User: I have a nanobody meant to bind an acyl-CoA thioesterase from unclassified Sarcina. Both chains are numbered sequentially as shown, so the nanobody numbers follow no antibody scheme.
Target: MIEEEMMLKETVIQKANAFSAYNHIEMTVVKKDYAEVRLELVPESMNFRGTVHGGAYFTMADMCSGIVCRTDGRSYATQHASVEYLRAADGGVLTGRGRVIHRGRTSCVVEVRITTEEDKLVFIGTFQFACIGDKTKMVLPH
Starting nanobody: QVQLQESGGGLVQAGGSLRLSCAASGSSISGSYVGWYRQAPGKQREFVAISDKSEDFYAGSVKGRFTISRDNAKNTVYLQMNSLEPEDTAVYYCNVGDRVTFYWGQGTQVTVSA

Backbone model:
């Protein structure tokens, strides 16, 4: 599957992903075993202390890792994630970069790193997926 | 192309210490993220430590016991492991890269006996 096809296929999937759009998370790069997403921070991204909500980091990383695991054309479900919250952030744009660290017959493990515009590391997550089918399936958007 | 060679693994008793080394060739590590990951038998590769040049971060399970460092002149990354526990038994992998390009070493075995 060429990168242009991966991007087009994933674009259709992400149109059905209202939760990521609600959180202002955009897919920016898709290629085999790799993806980038972007989060333009808004007041709703913040916790009550005025720093980025831990859930915003996690949602961003979960979306990114899902895109990455599907780049082999198969269907996946999240089984487990282990995450480290490394630095606070309070504005600007976050970039999430996901990369496969293991892909097997029944599983895929993806690491996502999130950085600020100043290239400061704010989050690391390791996401384990189970392969649940030979081809990606989706609920068609309206 | 960056090549990474880990060394310093081995067998050690619980409570002991080891220092892992990761020699890089083909590119300088001075502008890179450097890190250590591990994989125990039957488990997935997991984060241990990372440095982004200004600050070092650790998995909760190793914080206070492990220290990542680098020597830019020797183009080498280190992991000092103190107060080792049997649960630290794993293959340890060096990771070096920038925001986009990551390289992995082949791994070095650490075995901690009770």
């Amino acid at each position: 599957m060429i990168e242009e096809e991966m991007m087009l296929k994933e674009t259709v999937i992400q149109k059905a992903n209202a939760f990521s759009a609600y959180n202002h998370i955009e897919m920016t790069v898709v290629k085999k075993d790799y993806a980038e997403v972007r989060l333009e921070l808004v007041p709703e991204s913040m916790n009550f202390r005025g720093t980025v909500h831990g859930g915003a980091y996690f949602t961003m990383a979960d979306m990114c890792s899902g895109i990455v695991c599907r780049t082999d054309g198969r269907s996946y479900a999240t089984q487990h994630a282990s995450v480290e919250y490394l630095r606070a952030a309070d504005g600007g744009v976050l970039t999430g970069r996901g990369r496969v660290i293991h892909r097997g017959r029944t599983s895929c493990v993806v690491e996502v790193r999130i950085t600020t515009e100043e290239d400061k590391l704010v989050f690391i997550g390791t996401f384990q997926f189970a392969c649940i089918g030979d081809k990606t399936k989706m609920v068609l958007p309206h | 192309q960056v090549q990474l060679q880990e060394s310093g693994g081995g067998l050690v008793q619980a409570g002991g210490s080891l220092r892992l080394s990761c020699a890089a060739s083909g590119s300088s590590i001075s502008g890179s993220y450097v890190g250590w990951y591990r994989q125990a038998p039957g488990k997935q590769r997991e984060f241990v430590a990372i440095s982004d040049k200004s600050e070092d971060f650790y998995a909760g399970s190793v914080k206070g016991r492990f220290t990542i460092s680098r020597d830019n002149a020797k183009n080498t990354v280190y992991l000092q492991m103190n107060s080792l526990e049997p649960e630290d038994t794993a293959v340890y992998y060096c990771n070096v890269g920038d925001r986009v390009t990551f390289y992995w070493g082949q791994g070095t075995q650490v075995t901690v006996s009770a």
Where does the nanobody sit?

Expert: On a strongly charged patch of strands and loops. The target offers basic residues (R87, R97, R99, R113, K120), acidic ones (E111, E117, E118, D119) and greasy spots at L86, I101, L121 and I124. The nanobody covers it with all three CDRs and some framework. Structures and binding effects alike are computed here, not measured, so whether any version really binds is unknown.

User: Round one is D52N, in CDR2. What is D52 doing, and what happens?

Expert: D52N is predicted to bind much more weakly, so D52 stays. In the starting model, D52 forms a salt bridge with target R87 and hydrogen-bonds to the backbone of target L121. The model can't place N52 reliably, so its contacts can't be read. The likely problem is charge: asparagine is about the same size but has no negative charge to offer R87.

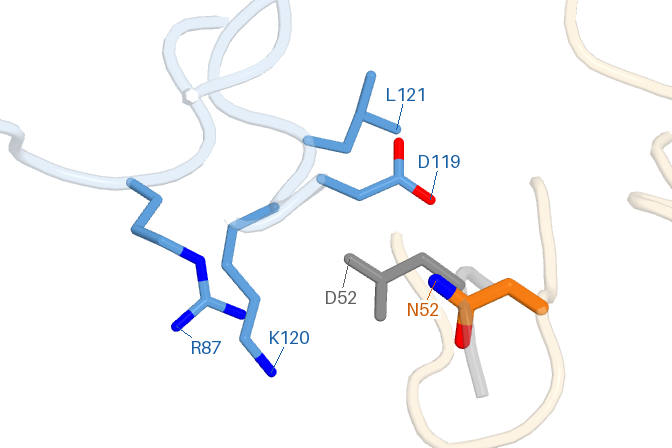
Close-up of D52N near target residues R87, D119, K120 and L121, with the old side chain in gray, the new one in orange and the target's residues in blue. In every panel, a dashed line is a polar contact in that particular model; the description keeps to bonds found in a majority of the models.

User: Next, two CDR3 mutations together: V100Y and F102Y. What do they do?

Expert: Computed binding goes up by a large margin, and both tyrosines join the working design. F102 lies against target R99 and R113; Y102 keeps that and adds a hydrogen bond to target E111. V100's backbone bonded to target R99, whereas Y100 hardly meets the target, and the backbone of neighboring D98 now bonds to that arginine. The new polar group at 102 probably helps, but the pair was tested together, so neither mutation earns the credit alone.

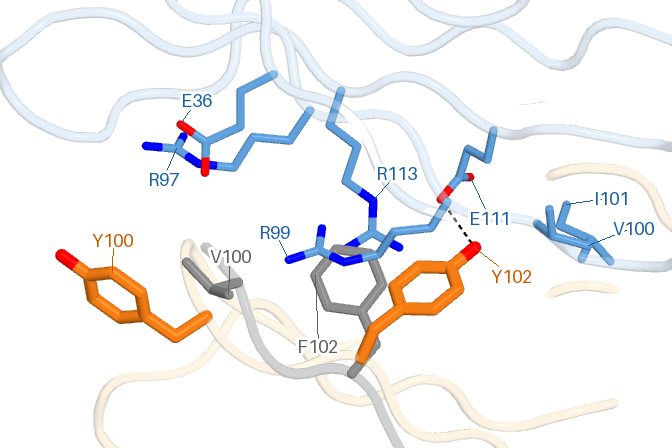
Close-up of V100Y and F102Y near target residues R97, R99, E111 and R113.

User: From that working design, try S54E in CDR2 with Y100P in CDR3. Does an acid at 54 suit this basic area?

Expert: The pair is strongly disfavored by the calculation, and neither mutation is kept. S54 hydrogen-bonds to target R87 and K120; E54 swaps this for a salt bridge with K120, a sensible match of charges. P100 bonds to target R99 through its own backbone, but the backbone bonds from D98 and the nanobody's own R99 to that residue vanish. Proline's stiffness may disturb the loop, though this round can't separate the two effects.

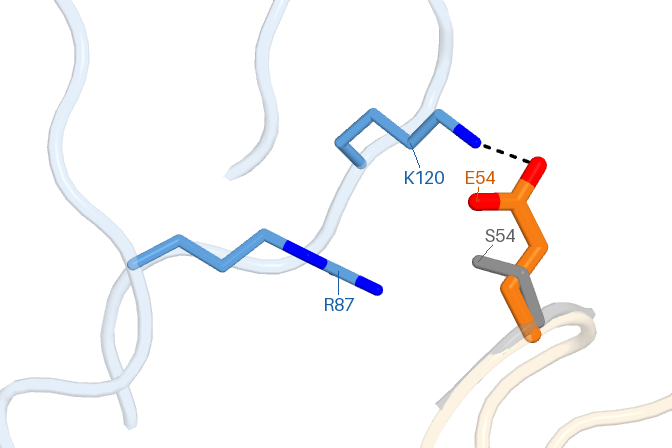
Close-up of S54E near target residues R87 and K120.

User: Now Y102V, one of the new tyrosines swapped for a small greasy residue. What changes?

Expert: Predicted affinity is lower, so Y102 remains. Y102 lies against target R99 and R113 and hydrogen-bonds to E111. V102 still touches R99 but loses the rest, and framework residue Y37 loses its hydrogen bond to R113. Valine has neither an aromatic ring nor a polar group, which plausibly explains the drop.

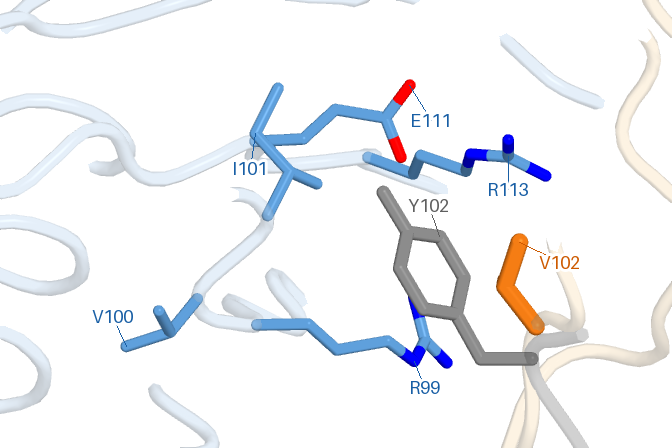
Close-up of Y102V near target residues R99, E111 and R113.

User: And Y102G, which removes the side chain altogether?

Expert: It is predicted to bind much more weakly than the working design, and Y102 stays again. G102 has only a glancing contact with target R99, and the bond to E111 is gone. Y100's backbone picks up a bond to R99 as D98's lets go. The simplest inference is that this spot needs a side chain to cover the arginines.

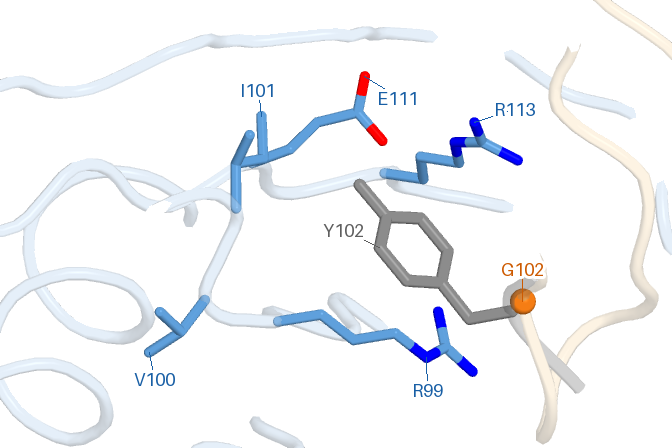
Close-up of Y102G near target residues R99, E111 and R113.

User: Take R99W with Y100A, both in CDR3. What does the nanobody's R99 do beforehand?

Expert: It forms a salt bridge with target D119, hydrogen-bonds to the backbone of E117 and lies along target R97, despite the like charges. The double mutant is disfavored by the calculation, and the working design is unchanged. W99 still covers R97, and its backbone still bonds to target R99, but the links to D119 and E117 are lost. A100, like Y100, scarcely meets the target. Losing the positive charge is a plausible cause, though the mutations weren't separated.

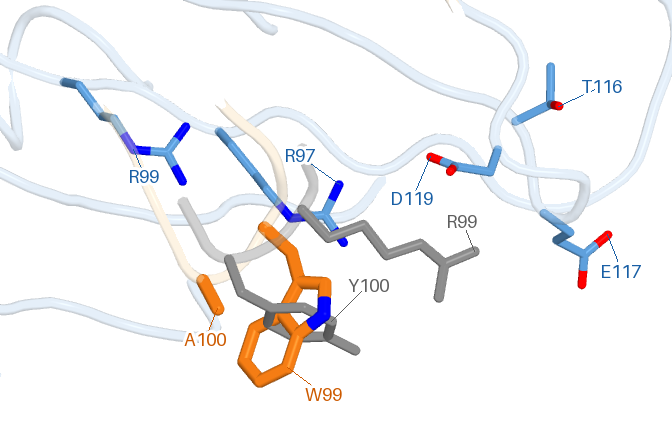
Close-up of R99W and Y100A near target residues R97, R99, E117 and D119.

User: D98N is next, also in CDR3. Does that negative charge matter?

Expert: Apparently not much: computed binding is about level, and D98 is retained. D98 reaches target R99 through its backbone, and N98 does the same. D52 loses its hydrogen bond to the backbone of target L121, at no clear predicted cost. Since the side chain makes no contact in either version, a neutral residue of similar size may simply be tolerated.

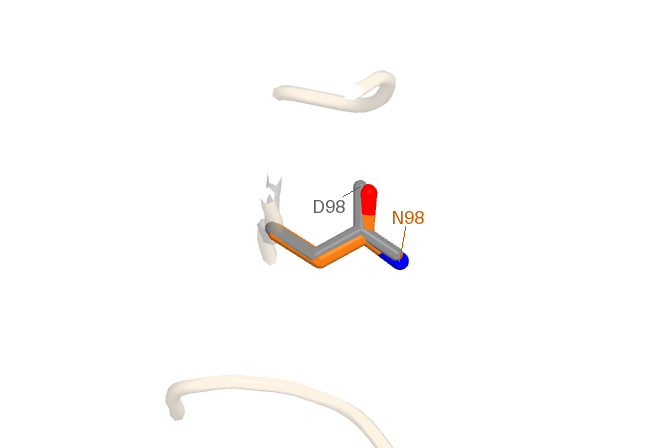
Close-up of D98N, with no target residue close enough to be drawn.

User: What about F57W in CDR2 together with Y102S in CDR3?

Expert: Predicted affinity is much lower, so F57 and Y102 both stay. F57 lies over target L86 and R87; W57 does too, and adds a hydrogen bond to L86's backbone. S102 keeps contact with target R99 but loses R113 and E111. Contacts from D52 to L121 and from framework R45 to I101 also go. The small serine is a likely weak point, but the pair doesn't show how W57 would fare alone.

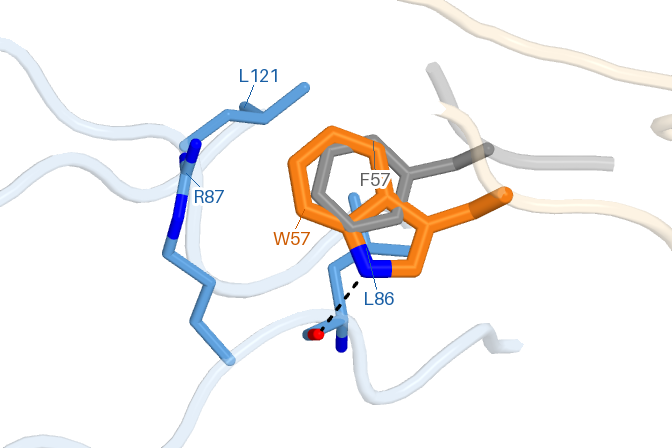
Close-up of F57W near target residues L86, R87 and L121.

User: S32K puts a positive charge in CDR1. Does position 32 touch the target?

Expert: Not steadily, either as serine or as lysine. Even so, S32K is predicted to bind more tightly, and it is carried forward. The contacts don't explain the gain, so any reason would be a guess.

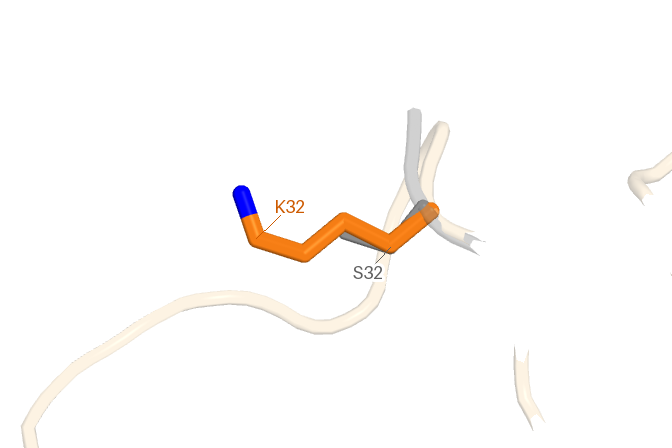
Close-up of S32K, with no target residue close enough to be drawn.

User: Y100P again, this time alone. What does proline do there?

Expert: It is predicted to bind much more weakly, and Y100 is kept. P100 gains contact with target Y34 and a backbone bond to target R99, where Y100 had almost nothing. In exchange, the backbone bonds from D98 and the nanobody's R99 disappear, as does R45's contact with I101. Proline restricts the backbone, so a disturbed loop is a reasonable inference.

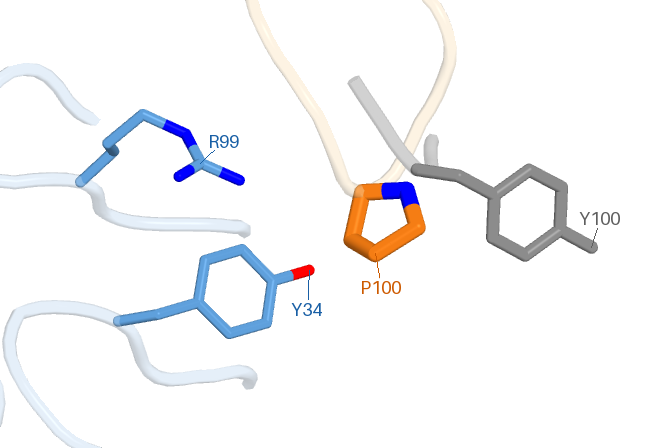
Close-up of Y100P near target residues Y34 and R99.

User: G97D places an acid in CDR3, facing target arginines. How does it do?

Expert: Computed binding goes down sharply, and G97 stays. G97 hardly touches target R113, while D97 forms salt bridges with both R99 and R113. Yet D98's backbone bond to target R99 is lost, along with the nanobody R99's contact with R97 and R45's with I101. Perhaps the loop has no room for a side chain here, whatever new bonds it makes.

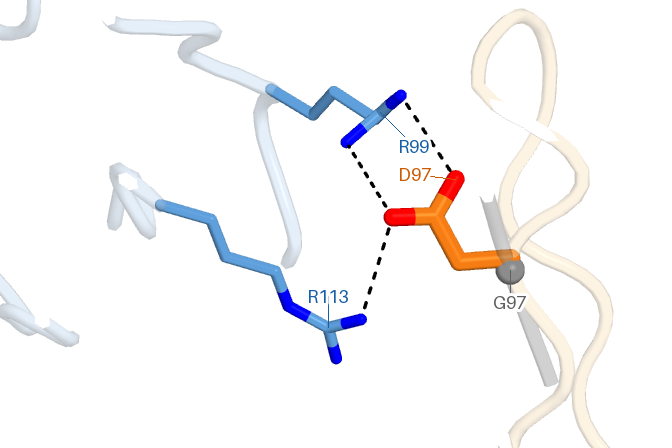
Close-up of G97D near target residues R99 and R113.

User: Does G97D fare differently when paired with E55D in CDR2?

Expert: No, the pair is also strongly disfavored against the working design, and neither mutation is adopted. D55, though shorter, keeps E55's salt bridge with target R87, and D97 again bridges R99 and R113. Y33 loses contact with L121, and S54 its hydrogen bond to R87. G97D does similar harm alone, so the effect of E55D remains unknown.

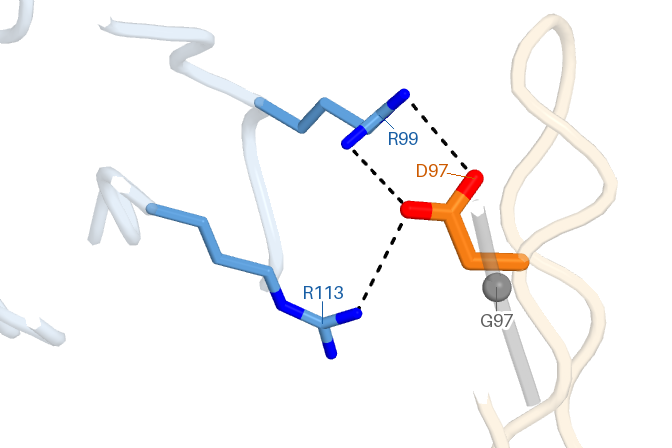
Close-up of G97D, from the pair with E55D, near target residues R99 and R113.

User: Consider F57R with G97Q, which brings a charge to CDR2 and a polar side chain to CDR3.

Expert: Predicted affinity is far lower, and both original residues stay. R57 still lies over L86 and R87, but now sets one positive charge near another. Q97 hydrogen-bonds to target R99 and R113, while the nanobody's R99 loses its contact with R97. Like-charge repulsion at 57 and crowding at 97 could both contribute; their shares can't be told apart.

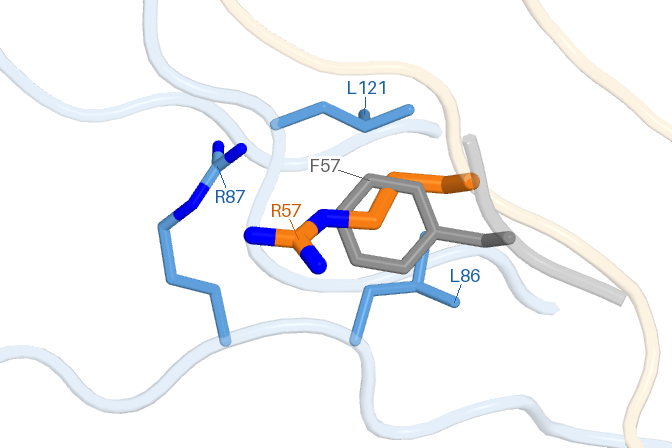
Close-up of F57R near target residues L86, R87 and L121.

User: Back to position 54, with S54W. It trades a small polar residue for a large aromatic one.

Expert: The calculation favors it, and W54 enters the working design. S54's hydrogen bonds to target R87 and K120 are lost, as is one from Y33 to D119. W54 instead lies broadly against D119 and K120. Its larger surface probably outweighs the missing bonds.

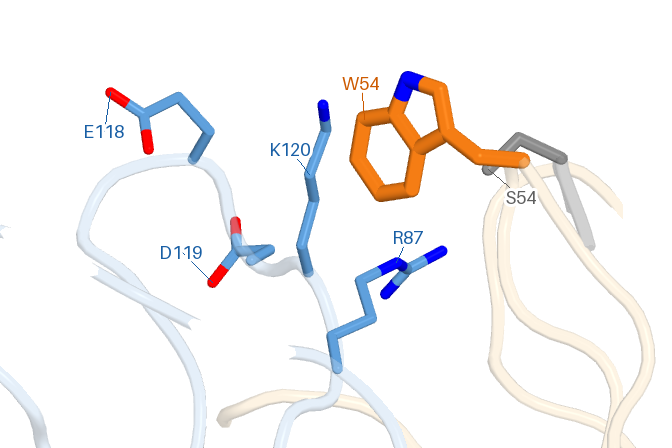
Close-up of S54W near target residues R87, E118, D119 and K120.

User: R99F now tests an aromatic ring at position 99 by itself. What is the result?

Expert: It is predicted to bind much more weakly, so the nanobody's R99 stays. F99 still covers target R97 and D119, but the salt bridge with D119 and the hydrogen bond to E117's backbone are gone. Contact alone seems not to replace the positive charge.

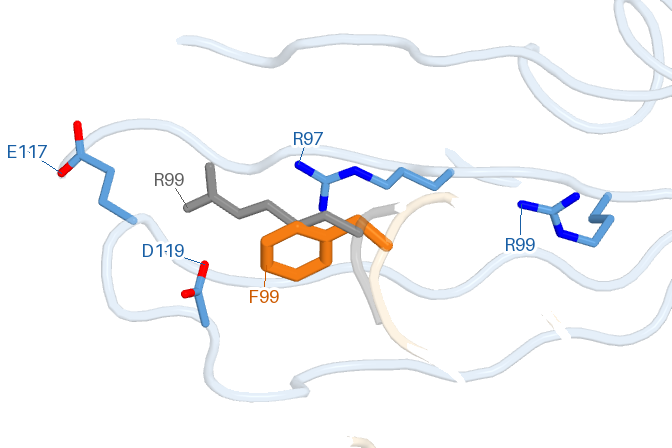
Close-up of R99F near target residues R97, R99, E117 and D119.

User: And G97T, a smaller uncharged side chain at 97?

Expert: Again computed binding falls a long way, and G97 is retained. T97 touches target R99 and hydrogen-bonds to R113, and Y33 regains its bond to D119. D98's backbone bond to target R99 is lost, however. As with the other side chains tried at 97, lack of room is a plausible reason.

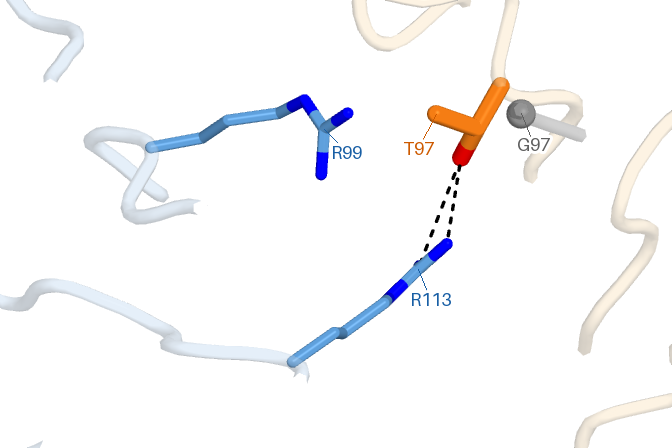
Close-up of G97T near target residues R99 and R113.

User: R99K keeps the positive charge but changes the side chain. Is that enough?

Expert: By the prediction, yes: it comes out about even with the working design, which keeps R99. K99 still lies along target R97 and bonds to target R99 through its backbone, though the model no longer shows the links to D119 and E117. A positive charge near those acids may matter more than the exact bonds.

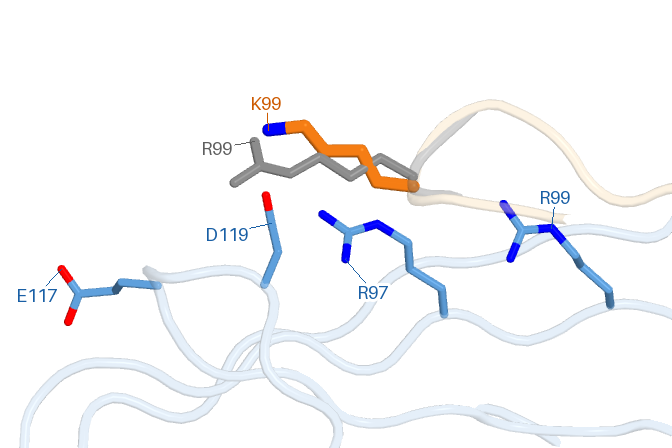
Close-up of R99K near target residues R97, R99, E117 and D119.

User: D98S puts a smaller polar residue at 98. How does it compare?

Expert: It is strongly disfavored by the calculation, and D98 stays. S98 keeps the backbone bond to target R99, but the whole modelled pose shifts. D52 loses contact with L121, and the nanobody's R99 loses its bond to E117's backbone. Why serine should do this when asparagine doesn't is not clear from the contacts.

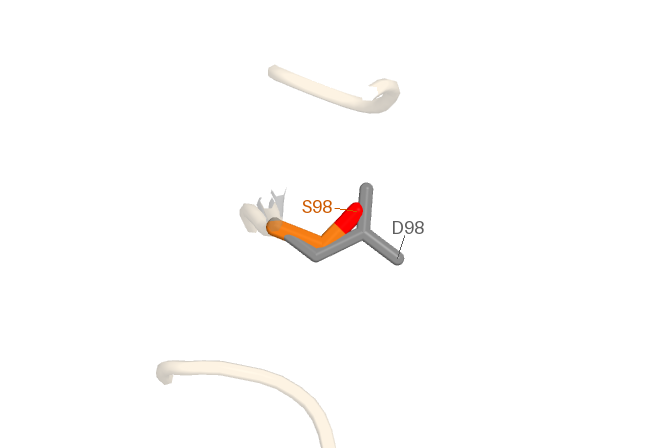
Close-up of D98S, with no target residue close enough to be drawn.

User: So which design stands as the overall best?

Expert: The one carrying S32K, S54W, V100Y and F102Y, predicted to bind far more tightly than the start.
Final nanobody: QVQLQESGGGLVQAGGSLRLSCAASGSSISGKYVGWYRQAPGKQREFVAISDKWEDFYAGSVKGRFTISRDNAKNTVYLQMNSLEPEDTAVYYCNVGDRYTYYWGQGTQVTVSA

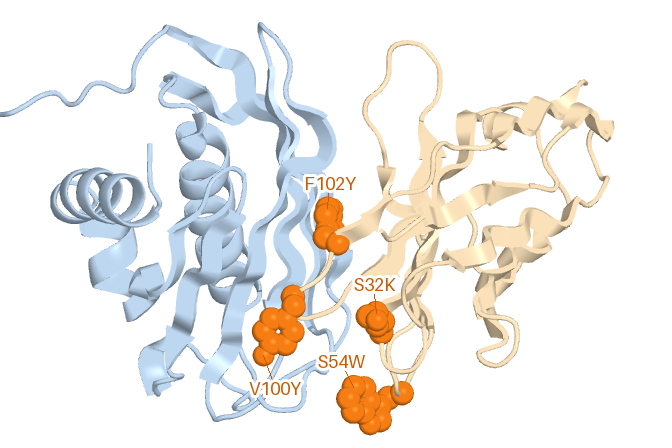
The whole final complex, with the target in pale blue, the nanobody in pale orange and the side chains that differ from the start as orange spheres.

User: What does this target want from a binder?

Expert: The predictions favor matching its charges and covering its arginines. Position 52 needs an acid for target R87; E55 meets the same arginine, but was never tested alone. Position 99 needs a positive charge near D119 and E117: lysine holds level, while phenylalanine fails and tryptophan fell short in a pair. Position 102 favors tyrosine, which covers R99 and R113 and reaches E111; valine and glycine both lose out.

At 54, a broad aromatic over D119 and K120 is favored over serine. F57 covers L86 and R87, but its replacements were only tried alongside other mutations. Y37, F47, I50 and W104 also line the modelled interface, though no mutation tests them.

What to avoid is mostly in CDR3. Keep glycine at 97, since every side chain tried there, alone or paired, goes with a large predicted loss, even when it bonds to the arginines. Keep proline out of 100. Treat 98 with care, as asparagine is tolerated and serine isn't. Lysine at 32 is favored for reasons the contacts don't show. The broader lesson is that a new bond to the target doesn't guarantee a better prediction if the loop carrying it is disturbed.